Design review: an antibody Fv against a cupredoxin domain-containing protein from Streptomyces

The target is a cupredoxin domain-containing protein from Streptomyces, and the binder is an antibody Fv, numbered here sequentially along each chain.

Target sequence: MALGATVALLLATACADGDNEPATSPSPTETGSITMEDFAFSPANPEVRPGEKITVANKDSAPHTVTATEGDAFDTGNISGGDSGTFTAPSQAGRYAFVCTLHPNMTGTLVVR
Starting binder, heavy and light variable domains: VH: QVQLVQSGAEVKKPGSSVKVSCKASGGSFSRSLVSWVRQAPGQGLEWMGGIIPIFGMTNYAQKFQGRVTITADESTSTAYMELSSLRSEDTAVYYCARDQSGRPTGFAIWGQGTMVTVSS VL: DIQMTQSPSTLSASVGDRVTITCRASRDIYGTLAWYQQKPGKAPKLLIYLADKLQSGVPSRFSGSGSGTEFTLTISSLQPDDFATYYCQQSFYKFPYTFGGGTKVEIK

This is the structural model for those sequences.
């Protein structure tokens, strides 16, 4: 019954107060991430869910993009050095090749499943 | 170990074409920029163009636009460079080269070079 | 196109000398600079990539430095095997990639 139970109660009260859940409609609640550093994407083959919001952090001083190679599936535009951007994964499952349009041999594949 | 092996030396007449092959051994052929670089006798290095095989993306230096065609065959891991309307100043060693990791880190892997001599 | 200007074009040195070669880009290339060594009749060999990263298998007497538009290759103690021609190359922005004009390091 010690105040160590208050630490557990803080964790438990966060869980216990969630009785009244919102609507059951599924929605993406997690974000994937891509890091651009040393002119490379990490991970090179990110795995994400359909419709997921993806955060892209540029750790280089050079500007970079995350741009699908076919169609208009996604394109962050220029992300300045030290900045972050986002894009939304396609709603259809599949493999989507992407590049930095400023550095075309800087490549990756978005795996949507 | 990744290697690039090029086709043998060629002697060509002005006005003809030459096609040089560059066969890669190793698993990273499709995603890496394969470039063609030439060097005339006693001269420096000159980037001609390149291809990223999986994307089919080609780019050529303006000097060679309209005369050079770079292609790739993923099933044989082989790149090709064809230069048309040859002139005597096209006499050079032609190298294929690529980066190590599919990013702009510089050309870690070079073919042995193919001497192309253009003479009448 | 990004012009790469190398200096000097020729350099005479003795074994044991510290050798410095400079490469200047016509614009900021954000460190996307490589250094190559070439001996007669041979393909170029990558020494340094991304301005200051030593390629695997290259002796530690080679080093690169610089940022923005100005870059330096240094050989801390020249060895007999180091007499060769050296080229810088940029791979920053859209094609074409471009090379410097070269620096021939000759025995004094």
């Amino acid at each position: 019954m010690a105040l160590g139970a208050t630490v557990a109660l803080l964790l438990a009260t966060a869980c216990a107060d969630g009785d009244n859940e919102p609507a059951t409609s599924p929605s993406p609640t997690e974000t994937g991430s891509i890091t651009m550093e040393d002119f490379a994407f990490s991970p090179a083959n990110p795995e994400v869910r359909p419709g997921e919001k993806i955060t892209v952090a540029n750790k280089d001083s050079a500007p970079h993009t995350v741009t699908a190679t076919e169609g208009d599936a996604f394109d962050t535009g220029n992300i300045s050095g030290g900045d972050s951007g986002t894009f939304t994964a396609p709603s259809q499952a599949g493999r989507y090749a992407f590049v930095c349009t400023l550095h075309p041999n800087m490549t990756g594949t978005l795996v949507v499943r | 170990q990744v290697q690039l092996v090029q086709s043998g030396a060629e002697v060509k007449k002005p006005g003809s074409s030459v096609k040089v092959s560059c066969k890669a051994s190793g698993g990273s052929f499709s995603r890496s920029l394969v470039s063609w670089v030439r060097q005339a006798p006693g001269q420096g290095l000159e980037w001609m163009g390149g291809i990223i095989p999986i994307f089919g993306m080609t780019n050529y230096a303006q000097k060679f636009q309209g005369r050079v065609t770079i292609t790739a065959d993923e099933s044989t891991s082989t790149a090709y460079m064809e230069l048309s309307s040859l002139r005597s100043e096209d006499t050079a060693v032609y190298y294929c080269a690529r980066d190590q990791s599919g990013r702009p880190t510089g050309f870690a892997i070079w073919g042995q070079g193919t001497m192309v001599t253009v003479s009448s | 196109d990004i012009q790469m200007t190398q200096s000097p074009s020729t350099l005479s040195a003795s074994v044991g000398d510290r050798v410095t070669i400079t490469c200047r880009a016509s614009r900021d290339i954000y460190g996307t600079l490589a250094w190559y060594q070439q001996k007669p009749g041979k393909a170029p060999k990558l020494l340094i990539y991304l301005a200051d990263k030593l390629q695997s298998g290259v002796p530690s007497r080679f080093s690169g430095s610089g940022s923005g538009t100005e870059f330096t290759l240094t050989i801390s103690s020249l060895q007999p095997d180091d007499f060769a021609t050296y080229y810088c190359q940029q791979s920053f922005y859209k094609f074409p990639y471009t090379f410097g004009g070269g620096t021939k390091v000759e025995i004094k």

Structures and binding outcomes alike are computed from models of the target and binder together; none of them has been measured.

The first mutant carries a single edit, light Y93M, in CDR-L3. The starting design has no reliable modelled pose, so what Y93 touches is unknown. With Y93M installed, the binder is predicted to prove equivalent, and the working design stays as it was. The mutant's pose is no clearer, so no contact explains the result. Methionine keeps much of tyrosine's bulk but gives up the aromatic ring and the hydroxyl.

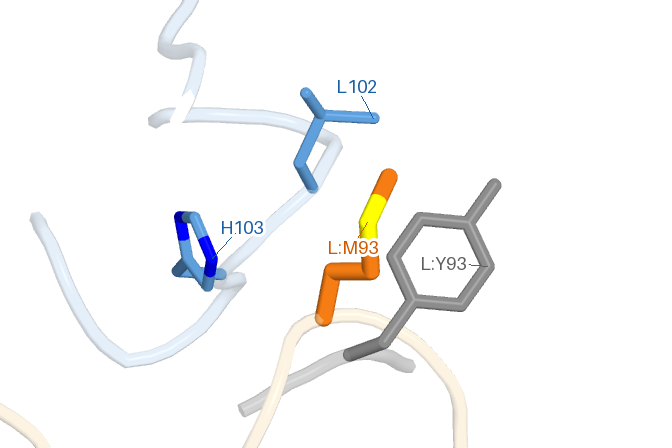
Light Y93M beside the target's L102 and H103, with the old side chain gray, the new one orange and the target's residues blue. These views use one predicted model apiece and draw its polar contacts as dashes; the text goes by what most predictions agree on, which may be fewer bonds.

The next mutant pairs heavy G102N, in CDR-H3, with light Y93H. Neither original residue can be assigned a contact with confidence. The pair likely leaves complex formation unaffected, and it is not carried forward. With the pose still uncertain, the model cannot say whether two small effects cancel or neither edit matters.

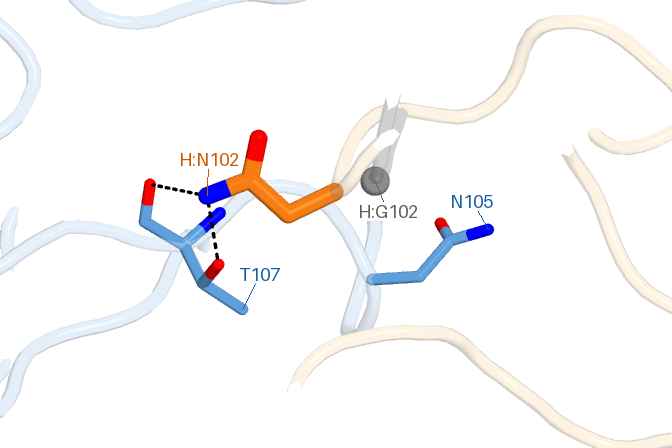
Heavy G102N, with the target's N105 and T107.

Heavy P104H changes CDR-H3 alone. Proline is rigid and nonpolar; histidine is polar and aromatic. What P104 touched is again unclear. With P104H, the predicted hold of the binder on the target tightens, by a plain margin, and H104 enters the working design. The pose is now readable: H104 pairs backbone to backbone with the target's F39 and packs against F39, H103 and N105. An aromatic, polar side chain probably suits this mix of ring and amide neighbors.

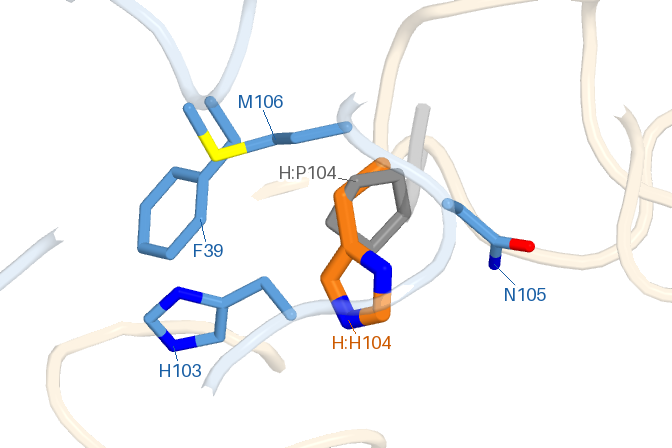
Heavy P104H among the target's F39, H103, N105 and M106.

Heavy R31L and light F92Y come together. In the working design, R31, in CDR-H1, hydrogen-bonds to the target's T109 and to the backbone of G108, while F92, in CDR-L3, only grazes H103. The binder bearing R31L and F92Y is predicted to engage the target as tightly as the running best does, so the working design is kept. L31 now packs against T107, and Y92 shifts to light contact with A62 and P63. Greasy contact may be making up for the lost hydrogen bonds, though the pair hides each edit's share.

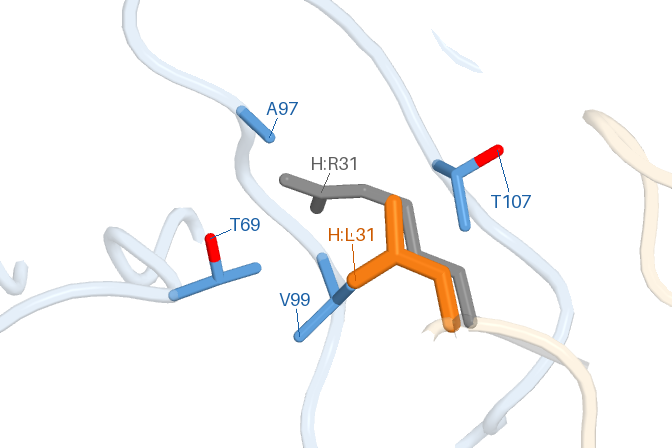
Heavy R31L, with the old binder laid onto the new pose, near the target's T69, A97, V99 and T107.

Light Y30N is a single edit in CDR-L1, where Y30 packs against the target's S61 and A62. Annotation // Y30N // probably a much worse binder. The edit is dropped, and the model no longer gives a dependable pose. Asparagine is smaller and has no ring, so it likely cannot cover the surface that tyrosine covers. No other edit shares the blame.

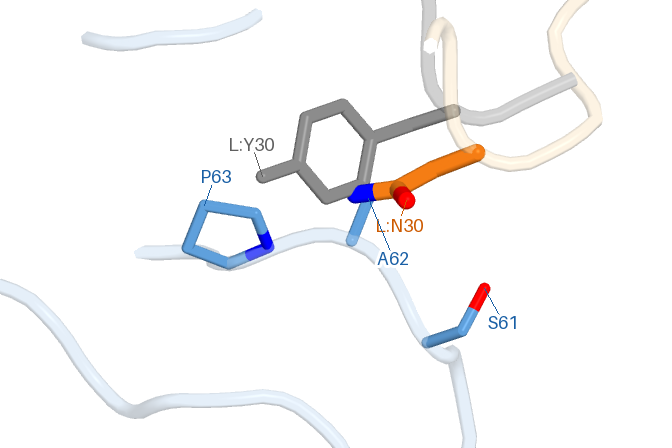
Light Y30N at the target's S61, A62 and P63.

Heavy G102L is tried with light Y93F. G102 sits close to the target's F39, A40, N105, M106 and T107 but makes only slight contact; Y93 packs against L102. Here's the takeaway for G102L with Y93F: predicted binding deteriorates, plainly though not drastically, and the working design stands. Neither new residue has a trustworthy placement. Leucine may be too bulky for glycine's close quarters, but that is tentative, since Y93 changed too.

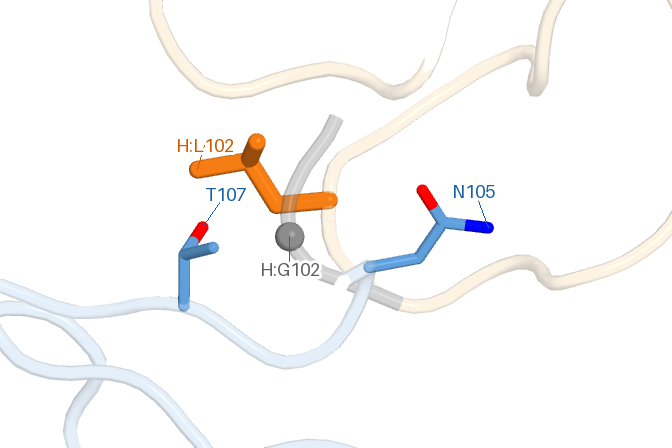
Heavy G102L, laid onto the earlier design's pose, near the target's N105 and T107.

Heavy R31V and heavy R103E replace two arginines at once. R31 has the hydrogen bonds to G108 and T109 already described. R103, in CDR-H3, reaches the backbone of the target's D38 with its side chain, packs against A40, and pairs backbone to backbone with N105. With both edits installed, the binder is predicted to prove far inferior, and neither is kept. The pose is lost. Glutamate puts a negative charge near the target's acidic E37 and D38, a likely source of repulsion, though R31V may contribute.

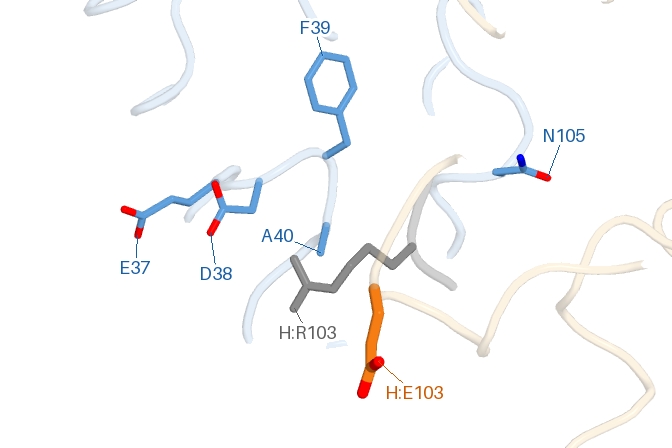
Heavy R103E near the target's E37, D38, F39, A40 and N105.

Light F92Q and light K94P both fall in CDR-L3. F92 still only grazes the target's H103, and K94 has no lasting contact. Together, F92Q and K94P likely favor complex formation, and by a large margin; both join the working design. Q92 now hydrogen-bonds to H103, while P94 still touches nothing steadily. Elsewhere, heavy R31 packs on A97, L33 on P104 and I54 on T69, while light L50 and K53 give up contacts with D38. A polar amide probably suits H103 better than a greasy ring, but the gain belongs to the pair.

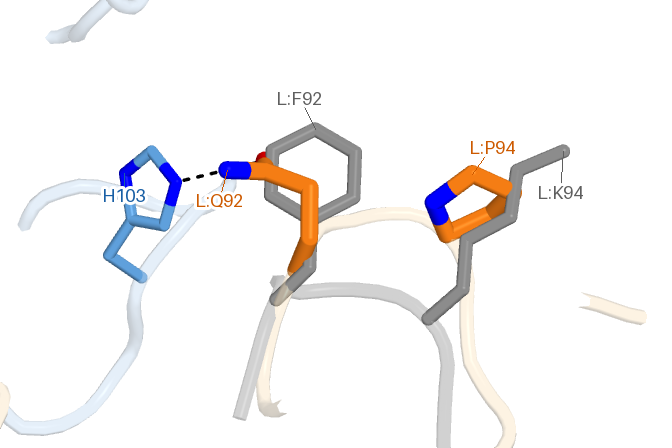
Light F92Q and K94P, with the target's H103.

Heavy I52L, in CDR-H2, comes with heavy D99S, in CDR-H3. I52 packs against the target's P104, and D99 against N105. With I52L and D99S, the predicted hold of the binder on the target tightens, plainly, and both edits are adopted. L52 now packs on V99, and S99 adds a hydrogen bond to N105 while still packing there. Heavy F55 gains T101, and heavy M57 and light F95 gain P104, though R31 loses A97. Leucine's different branching may let it meet V99, but the two edits cannot be credited separately.

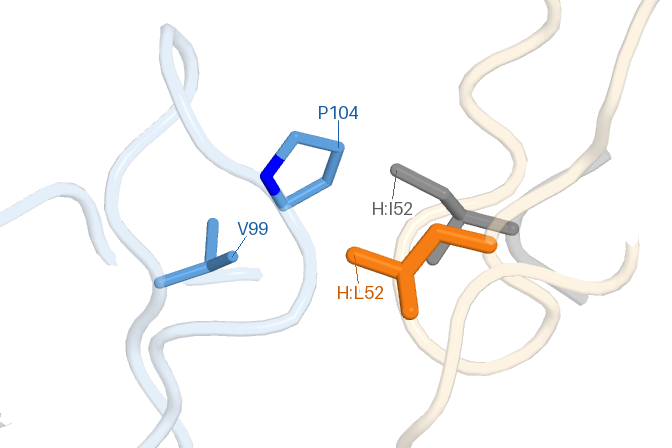
Heavy I52L, with the target's V99 and P104.

Heavy R103N is paired with light K53N, in CDR-L2. R103 still holds the D38 backbone, A40 and N105; K53 merely brushes D38. The binder bearing R103N and K53N is predicted to engage the target far less tightly than the running best does, and the working design is unchanged. N103 keeps A40 and hydrogen-bonds to the backbone of T107, but its links to D38 and N105 are gone. N53 touches nothing steadily, S99 no longer packs on N105, and H104 loses F39. Asparagine is shorter and uncharged, so it probably cannot do arginine's job here.

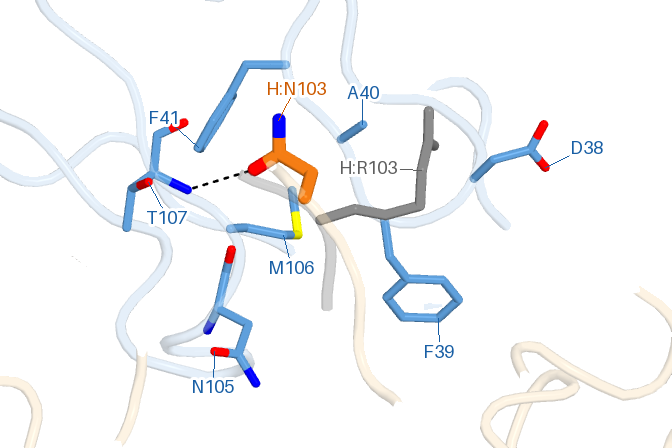
Heavy R103N among the target's D38, F39, A40, F41, N105, M106 and T107.

Heavy R103N returns, now with light Y30D. R103 has the same contacts as before, and Y30 packs on the target's S61 and A62. Annotation // R103N, Y30D // probably a much worse binder. Nothing is carried forward, and no dependable pose remains. Aspartate, like asparagine at position 30, lacks tyrosine's ring, so lost aromatic surface is a plausible part of the cause, alongside the loss of R103.

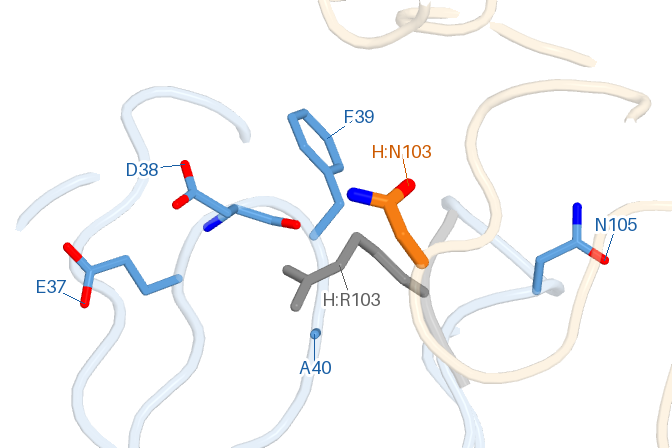
Heavy R103N, laid onto the earlier design's pose, near the target's E37, D38, F39, A40 and N105.

Heavy R31K and light F95L are both conservative edits. R31 now hydrogen-bonds to the target's T109, and F95, in CDR-L3, packs on P104. Here's the takeaway for R31K with F95L: predicted binding deteriorates, plainly, and the working design stays put. K31 keeps the bond to T109, but L95 has no steady contact. Losing the aromatic ring against P104 is therefore the likelier cause, though the pairing leaves some doubt.

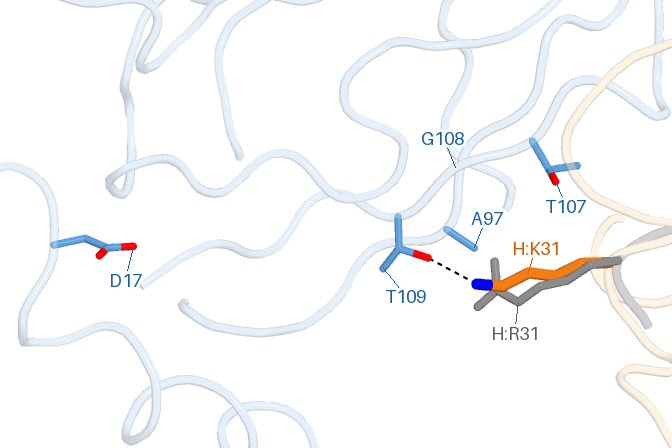
Heavy R31K near the target's D17, A97, T107, G108 and T109.

Heavy G102S and heavy T105S are small edits within CDR-H3. G102 lightly touches the target's F39, A40, N105, M106 and T107, and T105 grazes N105. With both installed, the binder is predicted to prove far inferior, so neither stays. S102 packs on T107, and S105 still grazes N105. Light L50 and K53 regain D38, but R103 loses its bond to the D38 backbone, S99 its packing on N105, and F55 its packing on T101. Even a small side chain at 102 may disturb the loop, but T105S could share the effect.

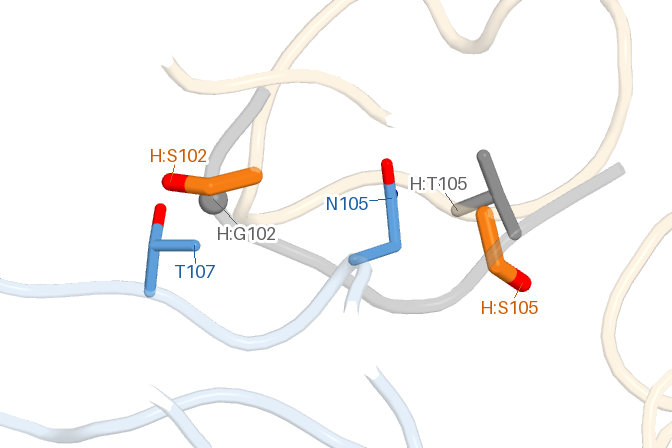
Heavy G102S and T105S near the target's N105 and T107.

Heavy S99D, which restores the original aspartate, is joined by light Y93S. S99 hydrogen-bonds to and packs on the target's N105; Y93 packs on L102. The pair likely disfavors complex formation, strongly, and is set aside. D99 keeps both contacts with N105, and S93 still packs on L102 while bonding to its backbone. K53 gains a salt bridge with D38, but L52 loses V99 and F55 loses T101. The contacts at the edited positions do not explain so large a drop; serine's smaller size may be part of it.

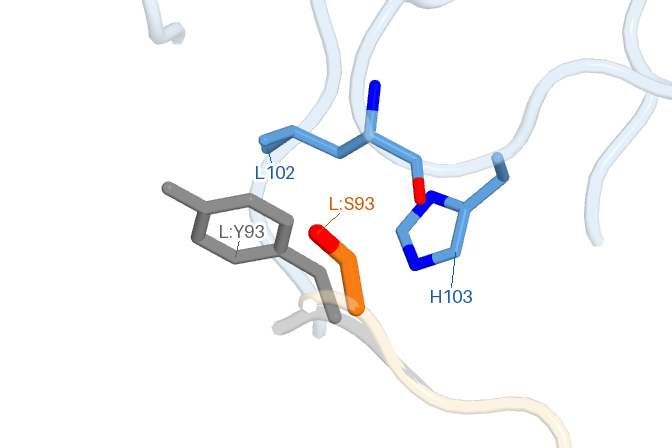
Light Y93S, with the target's L102 and H103.

Heavy H104T is paired with light P94K, which restores the original lysine. H104 pairs with the backbone of the target's F39 and packs on F39, H103 and N105; P94 has no steady contact. With H104T and P94K, the predicted hold of the binder on the target loosens greatly, and the working design is kept. Neither new residue can be placed reliably. Threonine has no aromatic ring to lay against F39 and H103, which probably matters, but P94K cannot be excluded.

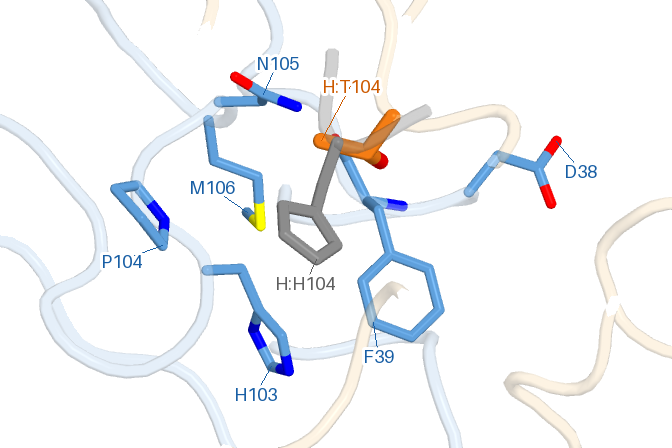
Heavy H104T near the target's D38, F39, H103, P104, N105 and M106.

Heavy L33M, in CDR-H1, arrives with light Y30S. L33 packs on the target's P104, and its backbone hydrogen-bonds to N105; Y30 packs on S61 and A62. The binder bearing L33M and Y30S is predicted to engage the target far less tightly than the running best does, and neither edit is kept. M33 retains the backbone bond but not P104, and S30 touches only A62. R31 gains A97 and L50 gains D38, while L52, F55 and H104 lose V99, T101 and N105 respectively. Serine, small and ringless, probably covers too little surface at position 30.

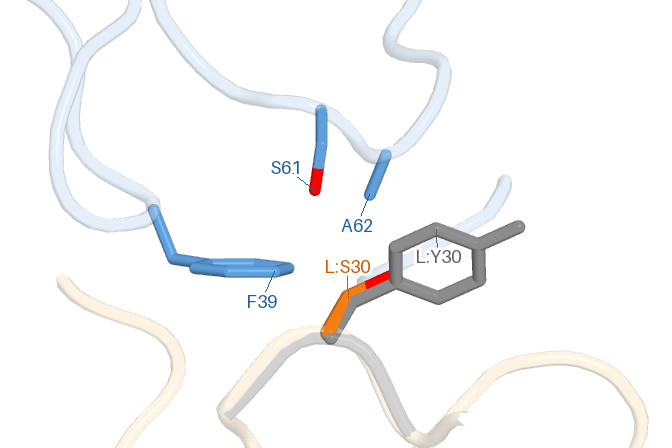
Light Y30S, with the old binder laid onto the new pose, near the target's F39, S61 and A62.

Heavy H104T is tested again, now beside light Y93F. H104 has the F39, H103 and N105 contacts described above, and Y93 packs on the target's L102. Annotation // H104T, Y93F // probably a much worse binder. The working design is unchanged. T104 only skims N105, whereas F93 still packs on L102. L33, L52 and F55 lose P104, V99 and T101, and light Y30 gains P63. Since F93 keeps its neighbor, the missing histidine ring is the likelier cause.

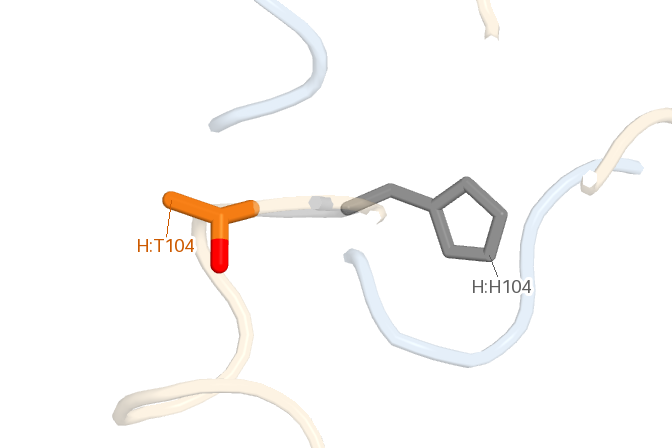
Heavy H104T, with the old binder laid onto the new pose and no target residue close enough to be drawn.

The overall best is therefore the working design carrying heavy P104H, I52L and D99S with light F92Q and K94P. It is predicted to bind far better than the starting design, and its modelled interface is well defined.

Final binder, heavy and light variable domains: VH: QVQLVQSGAEVKKPGSSVKVSCKASGGSFSRSLVSWVRQAPGQGLEWMGGILPIFGMTNYAQKFQGRVTITADESTSTAYMELSSLRSEDTAVYYCARSQSGRHTGFAIWGQGTMVTVSS VL: DIQMTQSPSTLSASVGDRVTITCRASRDIYGTLAWYQQKPGKAPKLLIYLADKLQSGVPSRFSGSGSGTEFTLTISSLQPDDFATYYCQQSQYPFPYTFGGGTKVEIK

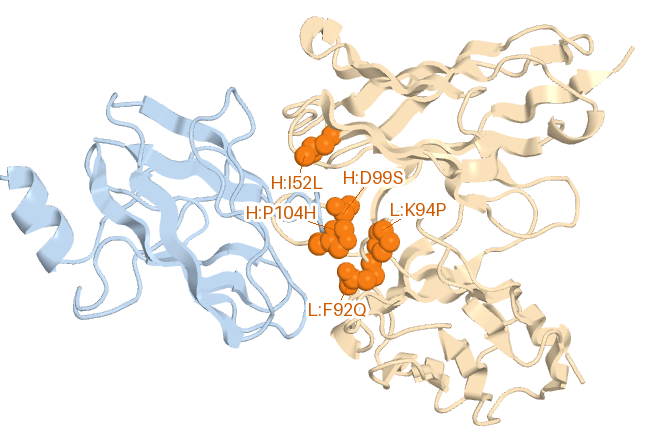
The whole final complex, target pale blue and binder pale orange, with the side chains that differ from the start as orange spheres.

What this target wants, as far as the predictions favor anything, is a well-fitted CDR-H3 backed by aromatic light-chain contacts. Heavy 104 favors histidine against F39, H103 and N105: its arrival alone helps, and threonine fares badly in both pairings. Heavy 103 favors a long, positively charged arginine reaching the D38 backbone; glutamate and asparagine both coincide with large losses, though always beside another edit. Light 30 favors tyrosine over S61 and A62. Asparagine alone is enough to undo it, and aspartate and serine do no better in pairs.

Other preferences are less certain. Glutamine at light 92 suits H103, and leucine at heavy 52 with serine at heavy 99 suits V99 and N105, but each arrived in a favorable pair. Phenylalanine at light 95 and leucine at heavy 33 both pack on P104, and replacing either coincides with a loss. Heavy 102 is best left as glycine, since leucine and serine accompany losses and asparagine brings no gain. Heavy 31 looks more tolerant, because leucine there, paired with F92Y, costs nothing visible. Light 93 remains open: methionine alone is neutral, and its other replacements were never tested alone. The predictions advise against acidic side chains facing E37 and D38, and against small or ringless ones where Y30 and H104 sit.